Q: The target is a putative GNAT family N-acyltransferase from Lonepinella koalarum.

Target sequence: MMITEVWQLALVYEVRKSSVVIDENLPIDKEFDEEYGKTYHYVLIEQNGVGIATARLNISNKDYGKIERVAVAKGFKGQGYGRQIIQKAEAELKKLGYHRIVIKSRQSVVEFYQKLGYVADENSKEDGFIATIMVEKEV

Starting nanobody, numbered sequentially along the chain: QVQLQESGGGLVQAGGSLRLSCAASGNISRIGVMGWYRQAPGKEREFVAGIFNVIAVYADSVKGRFTISRDNAKNTVYLQMNSLKPEDTAVYYCAAYDVSVRKSYWGQGTQVTVSS

Here is the predicted structure of the unmutated complex.
């Protein structure tokens, strides 16, 4: 579900911080790259005020929706919440009229997206701070 | 423990602009999230916009017209409201959330009236 409360935004931040900055040693300024003044959309899975999973939706391109910053909180990894948050993000992008969805995946986890029906673009590989590859799906 | 003071409300014609401010004071070291809600007469309070660091979220009804920003040095959050419509008429409340104790704090509100 897309967030609609101030306290839900806190959970988005906490899930992303705990999942990537702490557990994967990513510098906080590389993880939190939101640009001041821009509008972003977020999906969140929470239970009883505890953040479980989140993703950022980028709808700046009219031809495709982009899912970014997929995160599962430390205590909830390996329980299917990664799949669930992607499915929620896809549902919201479909509601917004998108039929083509793209994700910039870490090369190390591309198989996760392939199992969800995404196709990798091998020509899109980038070796930067984190090695990435673009994956996409028609919905 | 945390005090929030809104300012900047007033009367404006449709199509006009206003900028709301919310200054936070008191025990604010752990306040990470601030935002705005509004309540029109006879309606429930509704979310308008929120900000955590550089992350900003907007209600669909204000997207593209309102911009939230934060000045950390002044502990102040702003709501720039452009292209105002009569349906934006409401009391606007500043809110803050302390994640460590899971507690929300509210200002007393500032009236915004948009005339036809």
């Amino acid at each position: 579900m897309m967030i609609t409360e101030v306290w839900q935004l806190a959970l988005v931040y906490e899930v992303r911080k705990s999942s990537v900055v702490i557990d994967e040693n990513l510098p906080i300024d590389k993880e939190f790259d939101e640009e001041y003044g821009k509008t972003y959309h977020y999906v969140l899975i929470e239970q009883n005020g505890v953040g479980i999973a989140t993703a950022r939706l980028n709808i700046s391109n009219k031809d495709y929706g982009k899912i970014e910053r997929v995160a599962v909180a430390k205590g909830f990894k390996g329980q299917g919440y990664g799949r669930q948050i992607i499915q929620k993000a896809e549902a919201e992008l479909k509601k917004l009229g998108y039929h083509r969805i793209v994700i910039k995946s870490r090369q190390s986890v591309v198989e996760f997206y392939q199992k969800l029906g995404y196709v990798a673009d091998e020509n899109s590989k980038e070796d930067g701070f984190i090695a990435t590859i673009m994956v996409e799906k028609e919905v | 423990q945390v005090q929030l003071q809104e300012s900047g409300g007033g009367l404006v014609q449709a199509g006009g602009s206003l900028r709301l401010s919310c200054a936070a004071s008191g025990n604010i070291s752990r306040i990470g999230v601030m935002g705005w809600y509004r309540q029109a007469p006879g309606k429930e309070r509704e979310f308008v916009a929120g900000i955590f660091n550089v992350i900003a979220v907007y209600a669909d009804s204000v997207k593209g017209r309102f911009t939230i920003s934060r000045d950390n040095a002044k502990n102040t959050v702003y709501l720039q409201m452009n292209s105002l419509k009569p349906e934006d008429t409401a009391v606007y409340y500043c809110a803050a959330y302390d994640v460590s104790v899971r507690k929300s704090y509210w200002g007393q509100g500032t009236q915004v009236t948009v005339s036809s």

A: All structures and outcomes here are computed predictions, and none has been checked by experiment.

Q: Choose one label for I55L+Y97L in the binder: beneficial, detrimental, or neutral.

A: Strongly detrimental, as predicted. In the starting binder, Ile55 in CDR2 lies against the target's Leu9, Phe32, Glu34 and Tyr42, while Tyr97 in CDR3 covers its helical Trp7 and Ala10. The variant has no reliable binding pose. Both the shifted branch and the lost ring could spoil the fit, and this step cannot separate them. The starting design remains the parent sequence, the best so far and the base for the next replacement.

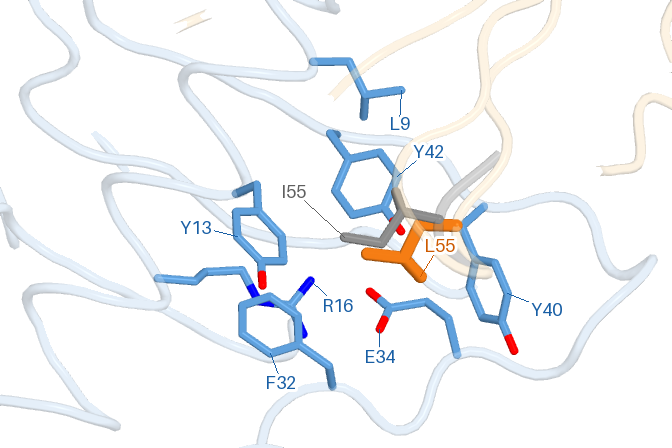
I55L overlaid on the earlier pose near target Leu9, Phe32 and Tyr42, with the old side chain gray, the new one orange and target residues blue. These views use one predicted model apiece and draw its polar contacts as dashes; a bond that most other predictions lack is treated as absent in the text.

Q: Should I expect V33A to boost binding?

A: Yes, a large boost is predicted. Val33 in CDR1 touches the target helix at Val6, Leu9 and Ala10, and alanine keeps Val6 and Ala10 while letting go of Leu9. The branched valine probably crowds this spot, so a lone methyl group may let the helix settle better. V33A joins the parent sequence.

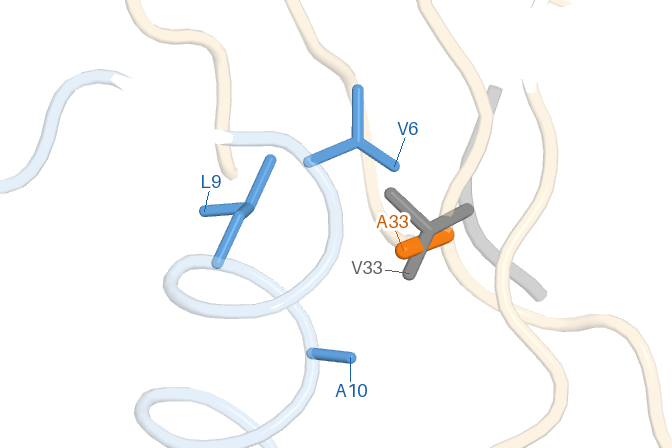
V33A beside target Val6, Leu9 and Ala10.

Q: Would A56L hurt how this binder sticks to the target?

A: No, the prediction shows no real effect. Ala56 in CDR2 only grazes the target's Tyr42, and leucine does the same, so the added bulk seems to find nothing to fill. Alanine stays.

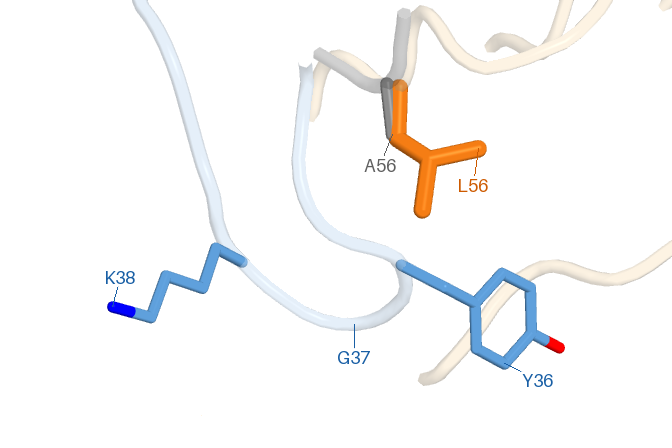
A56L near target Tyr36, Gly37 and Lys38.

Q: Does G35E+R102P weaken the interaction?

A: Yes, the modelled interaction weakens severely, with no dependable pose left. Gly35 in CDR1 sits just within reach of the target's Val6, and Arg102 in CDR3 hydrogen-bonds to the backbone of target Asn48. Glutamate would put a charge beside a nonpolar residue, while proline cannot donate that bond and restricts the loop. Either could be responsible, and neither is kept.

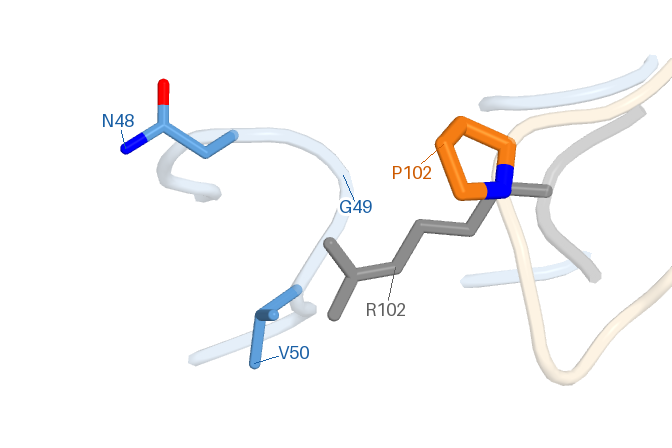
R102P overlaid on the earlier pose near target Asn48, Gly49 and Val50.

Q: Is G35T alone beneficial, detrimental, or neutral?

A: Strongly detrimental in the prediction. The binder again has no convincing placement, although threonine is uncharged and modest in size. Glycine's faint contact with target Val6 may mark a gap too narrow for such a side chain, or the nanobody's own fold may need glycine here. Gly35 stays.

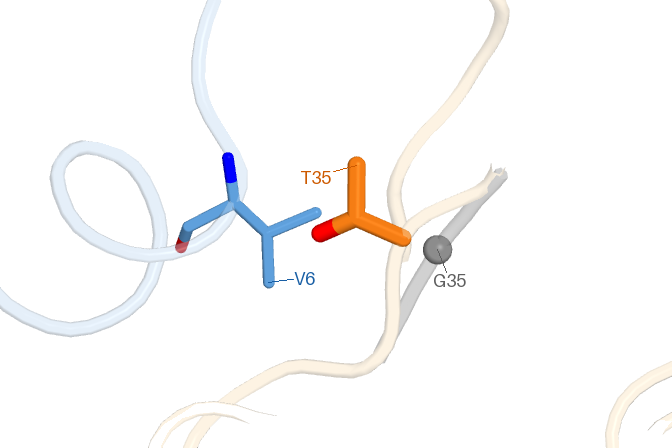
G35T overlaid on the earlier pose beside target Val6.

Q: Should I expect a boost from G50Y+V99R?

A: No, expect a steep predicted decline. Gly50 in CDR2 skims the target's Leu9, and Val99 in CDR3 rests against its Glu14. Arginine might seem a natural partner for that glutamate, but the variant yields no trustworthy pose in which to look for a salt bridge. A tyrosine ring may not fit where glycine was, though the pair leaves the cause open. Both are dropped.

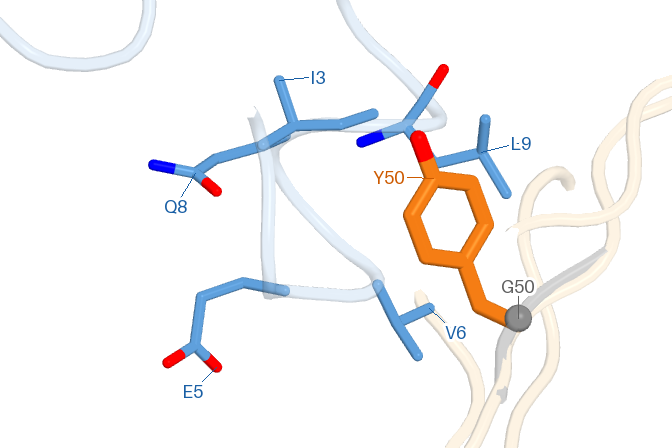
G50Y overlaid on the earlier pose near target Val6, Gln8 and Leu9.

Q: Would F52A+V54L+I55E+Y97Q hurt binding?

A: Yes, it is predicted to hurt badly, and the complex no longer has a clear arrangement. In the parent sequence, Phe52 in CDR2 covers target Leu9, Ala10 and Tyr13. Val54 meets target Phe32 and Glu34, as does Ile55, which also reaches Leu9, Tyr13 and Tyr42. Tyr97 lies over target Trp7 and Ala10. The set removes aromatic rings and brings a negative charge into a largely hydrophobic patch beside Glu34. That is a plausible cause, but no single replacement can be blamed, and none is kept.

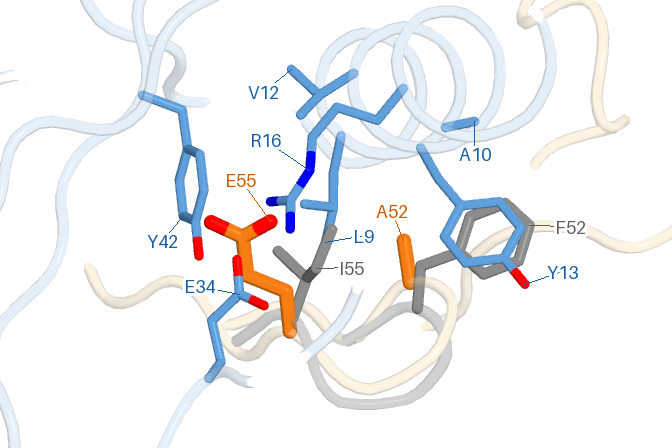
I55E and F52A overlaid on the earlier pose near target Leu9, Tyr13, Glu34 and Tyr42.

Q: Does I55N weaken the interaction?

A: Yes, it is predicted to weaken it. Of isoleucine's target partners, asparagine keeps only Glu34, giving up Leu9, Tyr13, Phe32 and Tyr42. The binder's Asn53 also loses its hydrogen bond to target Tyr13, and Phe52 leaves target Ala10. New contacts, including a backbone hydrogen bond between binder Ala56 and target Tyr40, do not compensate. A short polar amide appears ill suited to these greasy neighbours, so Ile55 stays.

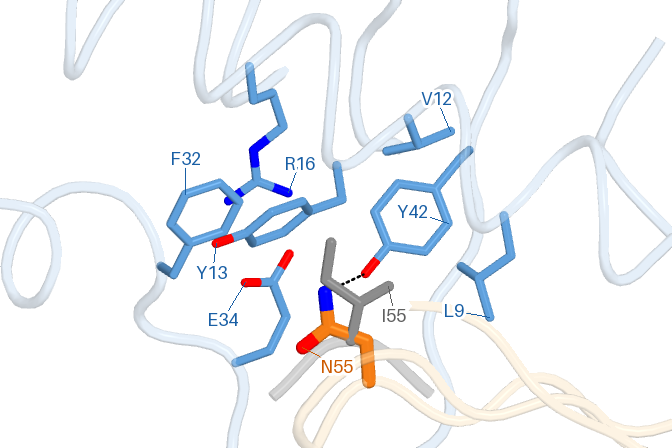
I55N among target Leu9, Tyr13, Phe32, Glu34 and Tyr42.

Q: Which label fits V57I: beneficial, detrimental, or neutral?

A: Beneficial, by the prediction. Val57 in CDR2 touches the target's Ile3 and Tyr42, and isoleucine holds those while extending to Thr4 and Leu9. Binder Ile55 slips off target Phe32, but the extra carbon seems to fill spare room while preserving valine's branching next to the backbone. V57I is carried forward.

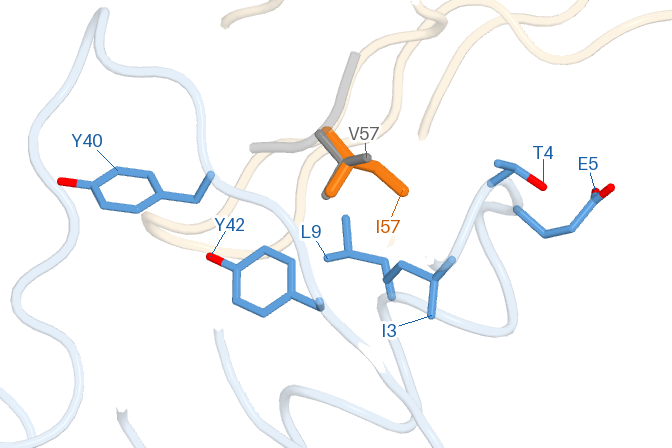
V57I near target Ile3, Thr4, Leu9 and Tyr42.

Q: Is G50L+I57L likely to boost binding?

A: No, a large decline is expected, with no credible pose. Gly50 lies at the edge of contact with target Val6 and Leu9, where leucine may be too big. At binder position 57, leucine moves the branch that fits against target Ile3, Thr4, Leu9 and Tyr42. Their separate effects are unknown, and the parent sequence is unchanged.

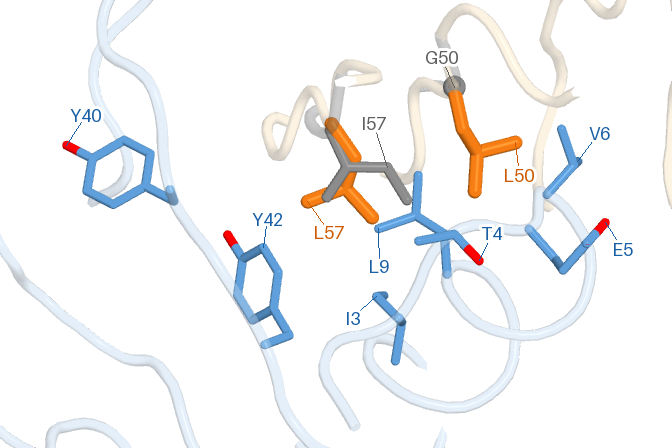
I57L and G50L overlaid on the earlier pose near target Ile3, Val6, Leu9 and Tyr42.

Q: Would G32N hurt how the binder sticks?

A: Yes, it is predicted to hurt. Neither glycine nor asparagine at this CDR1 position makes lasting contact with the target. Elsewhere, binder Phe52 loses target Ala10 and binder Asn53 loses its hold on target Tyr13, while framework Tyr37 and Tyr58 pick up packing against target Glu5 and Thr39. The harm looks indirect, perhaps through a nudge to CDR2. The replacement is not kept.

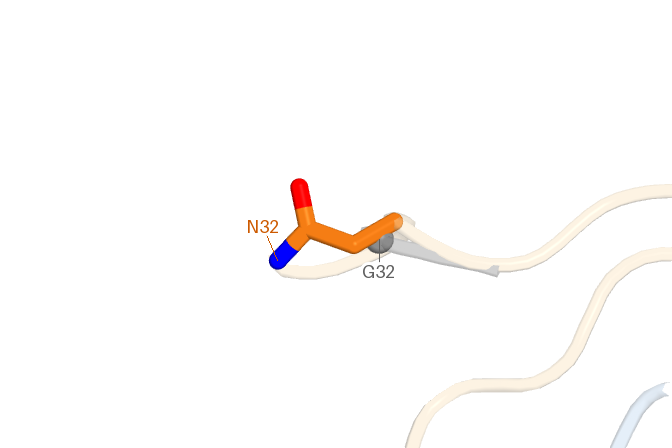
G32N, with no target residue close enough to be drawn.

Q: Does G32N+F52A weaken the interaction?

A: No, the predicted interaction tightens. Shrinking Phe52 to alanine gives up target Ala10 but retains Leu9 and Tyr13. The binder's Asn32 now reaches Ala10 and Glu14 on the target helix and hydrogen-bonds to Glu14, while framework Thr67 gains contact with target Tyr36. Since G32N alone fares worse, removing the ring apparently gives asparagine room to engage. F52A is not tried by itself, so its independent value is unknown. Both enter the parent sequence.

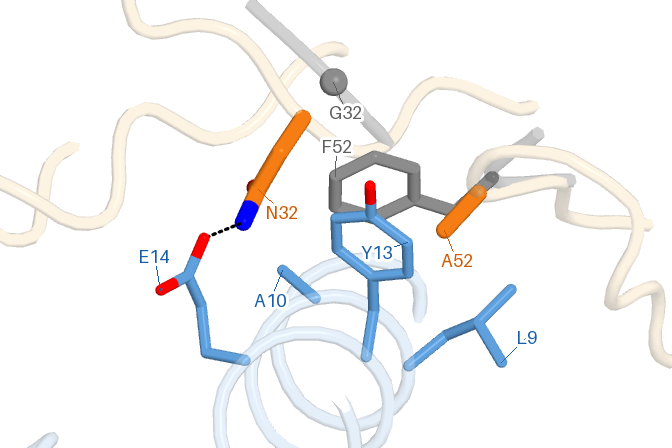
F52A and G32N beside target Leu9, Ala10, Tyr13 and Glu14.

Q: Choose a label for G50W: beneficial, detrimental, or neutral.

A: Strongly detrimental, as modelled. Glycine just brushes target Val6 and Leu9, and with tryptophan no reliable pose emerges. This step isolates binder position 50 and agrees with the variants carrying tyrosine or leucine there, suggesting too little space for a bulky side chain. Gly50 stays.

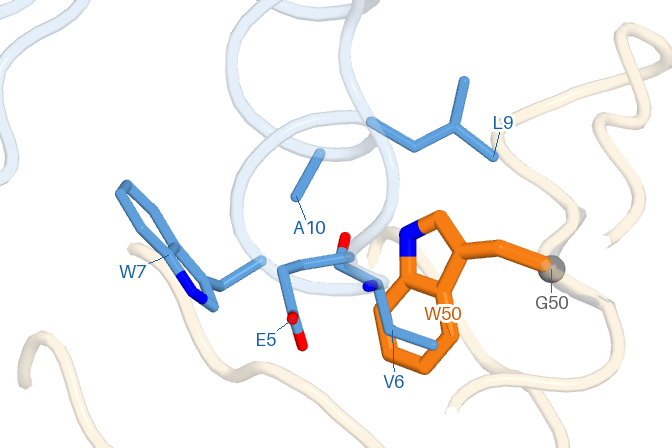
G50W overlaid on the earlier pose near target Val6, Trp7 and Leu9.

Q: Should I expect I28T+Y97F to boost binding?

A: No, expect essentially no change in predicted binding. Binder position 28 in CDR1 has no persistent target contact with either residue. Phe97 covers target Trp7 and Ala10 just as tyrosine does, which suggests the hydroxyl is dispensable. The parent sequence stays as it is.

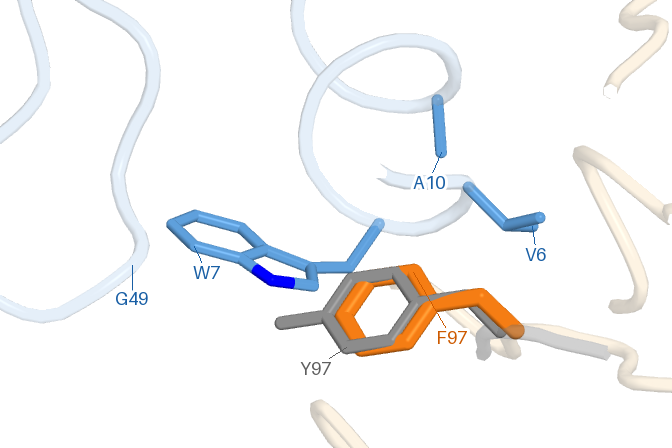
Y97F near target Val6, Trp7 and Ala10.

Q: Would Y97L on its own hurt binding?

A: Yes, it is predicted to hurt a great deal. Leucine still touches target Trp7 but no longer reaches Ala10, and binder Asn32 loses Ala10 as well. Hydrophobicity alone seems insufficient here, where a flat ring can span both helix residues. This may also help explain the result for I55L+Y97L. Tyr97 stays.

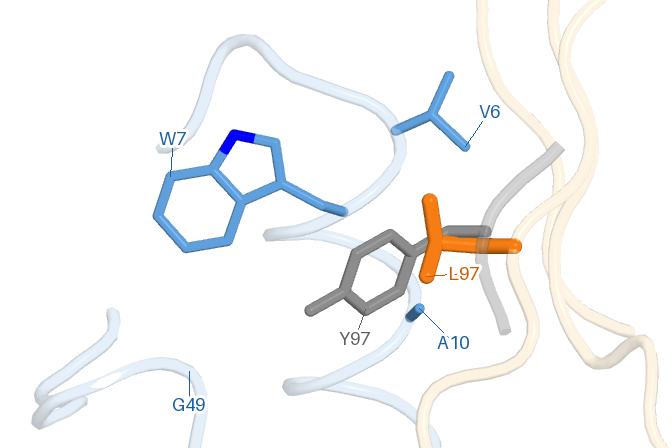
Y97L near target Val6, Trp7 and Ala10.

Q: Does N32Y weaken the interaction?

A: No, the computed interaction is essentially unaffected. Tyrosine keeps contact with target Ala10 and Glu14 and adds Tyr13, but forfeits the hydrogen bond to Glu14. Binder Asn53 also loses its bond to target Tyr13, amid other small shifts. Added packing and lost polar contacts seem to cancel, and Asn32 is retained.

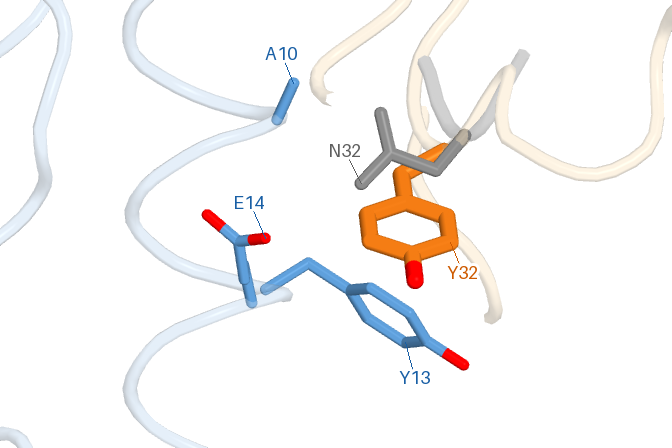
N32Y beside target Ala10, Tyr13 and Glu14.

Q: Is Y97M beneficial, detrimental, or neutral?

A: Predicted to be detrimental, though less so than leucine. Methionine holds target Trp7 and trades Ala10 for Val6, while binder Asn32 gains a hydrogen bond to the backbone of target Ala10. The flexible chain may adapt better than leucine, but it still seems a poor substitute for a ring. It is not kept.

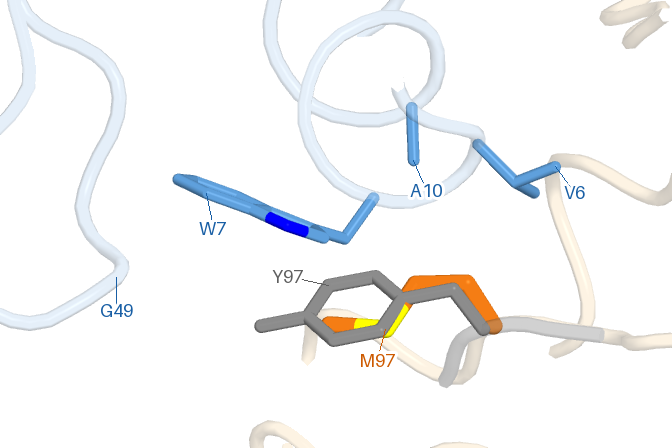
Y97M near target Val6, Trp7 and Ala10.

Q: Should I expect N53Y+I55M+Y97F+V99S to boost binding?

A: Yes, a boost is predicted. In CDR2, Tyr53 gives up asparagine's hydrogen bond to target Tyr13 but packs against Tyr13, Ile28 and Phe32. Met55 keeps all of isoleucine's target partners and adds Val12. In CDR3, Phe97 preserves the contacts with target Trp7 and Ala10, while Ser99 only skims target Leu11 and Glu14, where valine rested on Glu14. Binder Ala52 loses target Tyr13, and framework Lys63 loses target Thr39. Wider hydrophobic coverage by CDR2 is a plausible explanation, but no replacement can take individual credit. All are kept.

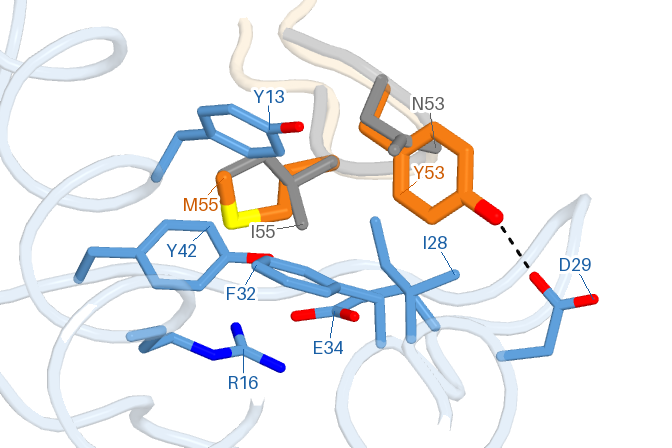
I55M and N53Y among target Tyr13, Ile28, Phe32, Glu34 and Tyr42.

Q: Which design comes out best overall?

A: The one just described, which is predicted to bind far better than the start and has a confidently modelled interface. It carries G32N+V33A+F52A+N53Y+I55M+V57I+Y97F+V99S.

Final sequence: QVQLQESGGGLVQAGGSLRLSCAASGNISRINAMGWYRQAPGKEREFVAGIAYVMAIYADSVKGRFTISRDNAKNTVYLQMNSLKPEDTAVYYCAAFDSSVRKSYWGQGTQVTVSS

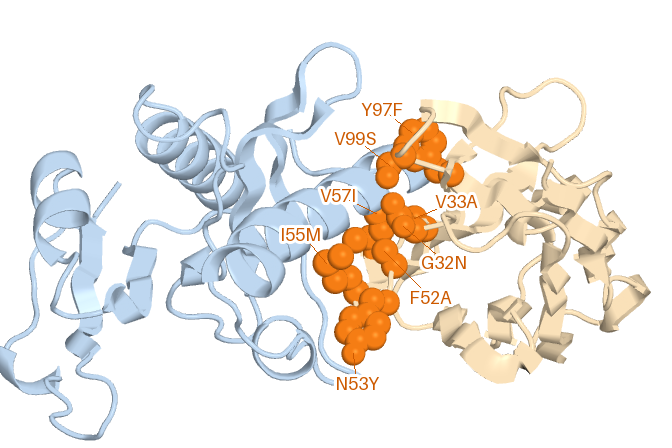
The whole final complex, with the target pale blue, the binder pale orange and side chains that differ from the start as orange spheres.

Q: What does this target want from a binder?

A: The predictions favor a close, mostly hydrophobic fit along the target helix from Val6 to Glu14. Facing it, they favor alanine at binder position 33 and an aromatic ring at 97, over target Trp7 and Ala10. Asparagine at binder position 32 bonds to target Glu14 when paired with alanine at 52, and tyrosine does about as well as asparagine in that setting.

Beside the helix, they favor isoleucine at binder position 57, against target Ile3, Leu9 and Tyr42, and a nonpolar chain such as isoleucine or methionine at 55, between target Leu9, Tyr13, Phe32 and Tyr42. Tyrosine at binder position 53 extends that patch to target Ile28, though it is supported only as part of a group. The framework contributes too, with Tyr37 and Phe47 against the target's Thr4 to Val6 stretch and Lys63 bonded to target His41, but none of these is varied.

The predictions argue against adding bulk at the binder's Gly35 or Gly50, placing a polar residue at 55, swapping the ring at 97 for an aliphatic chain, or introducing Asn32 while Phe52 remains.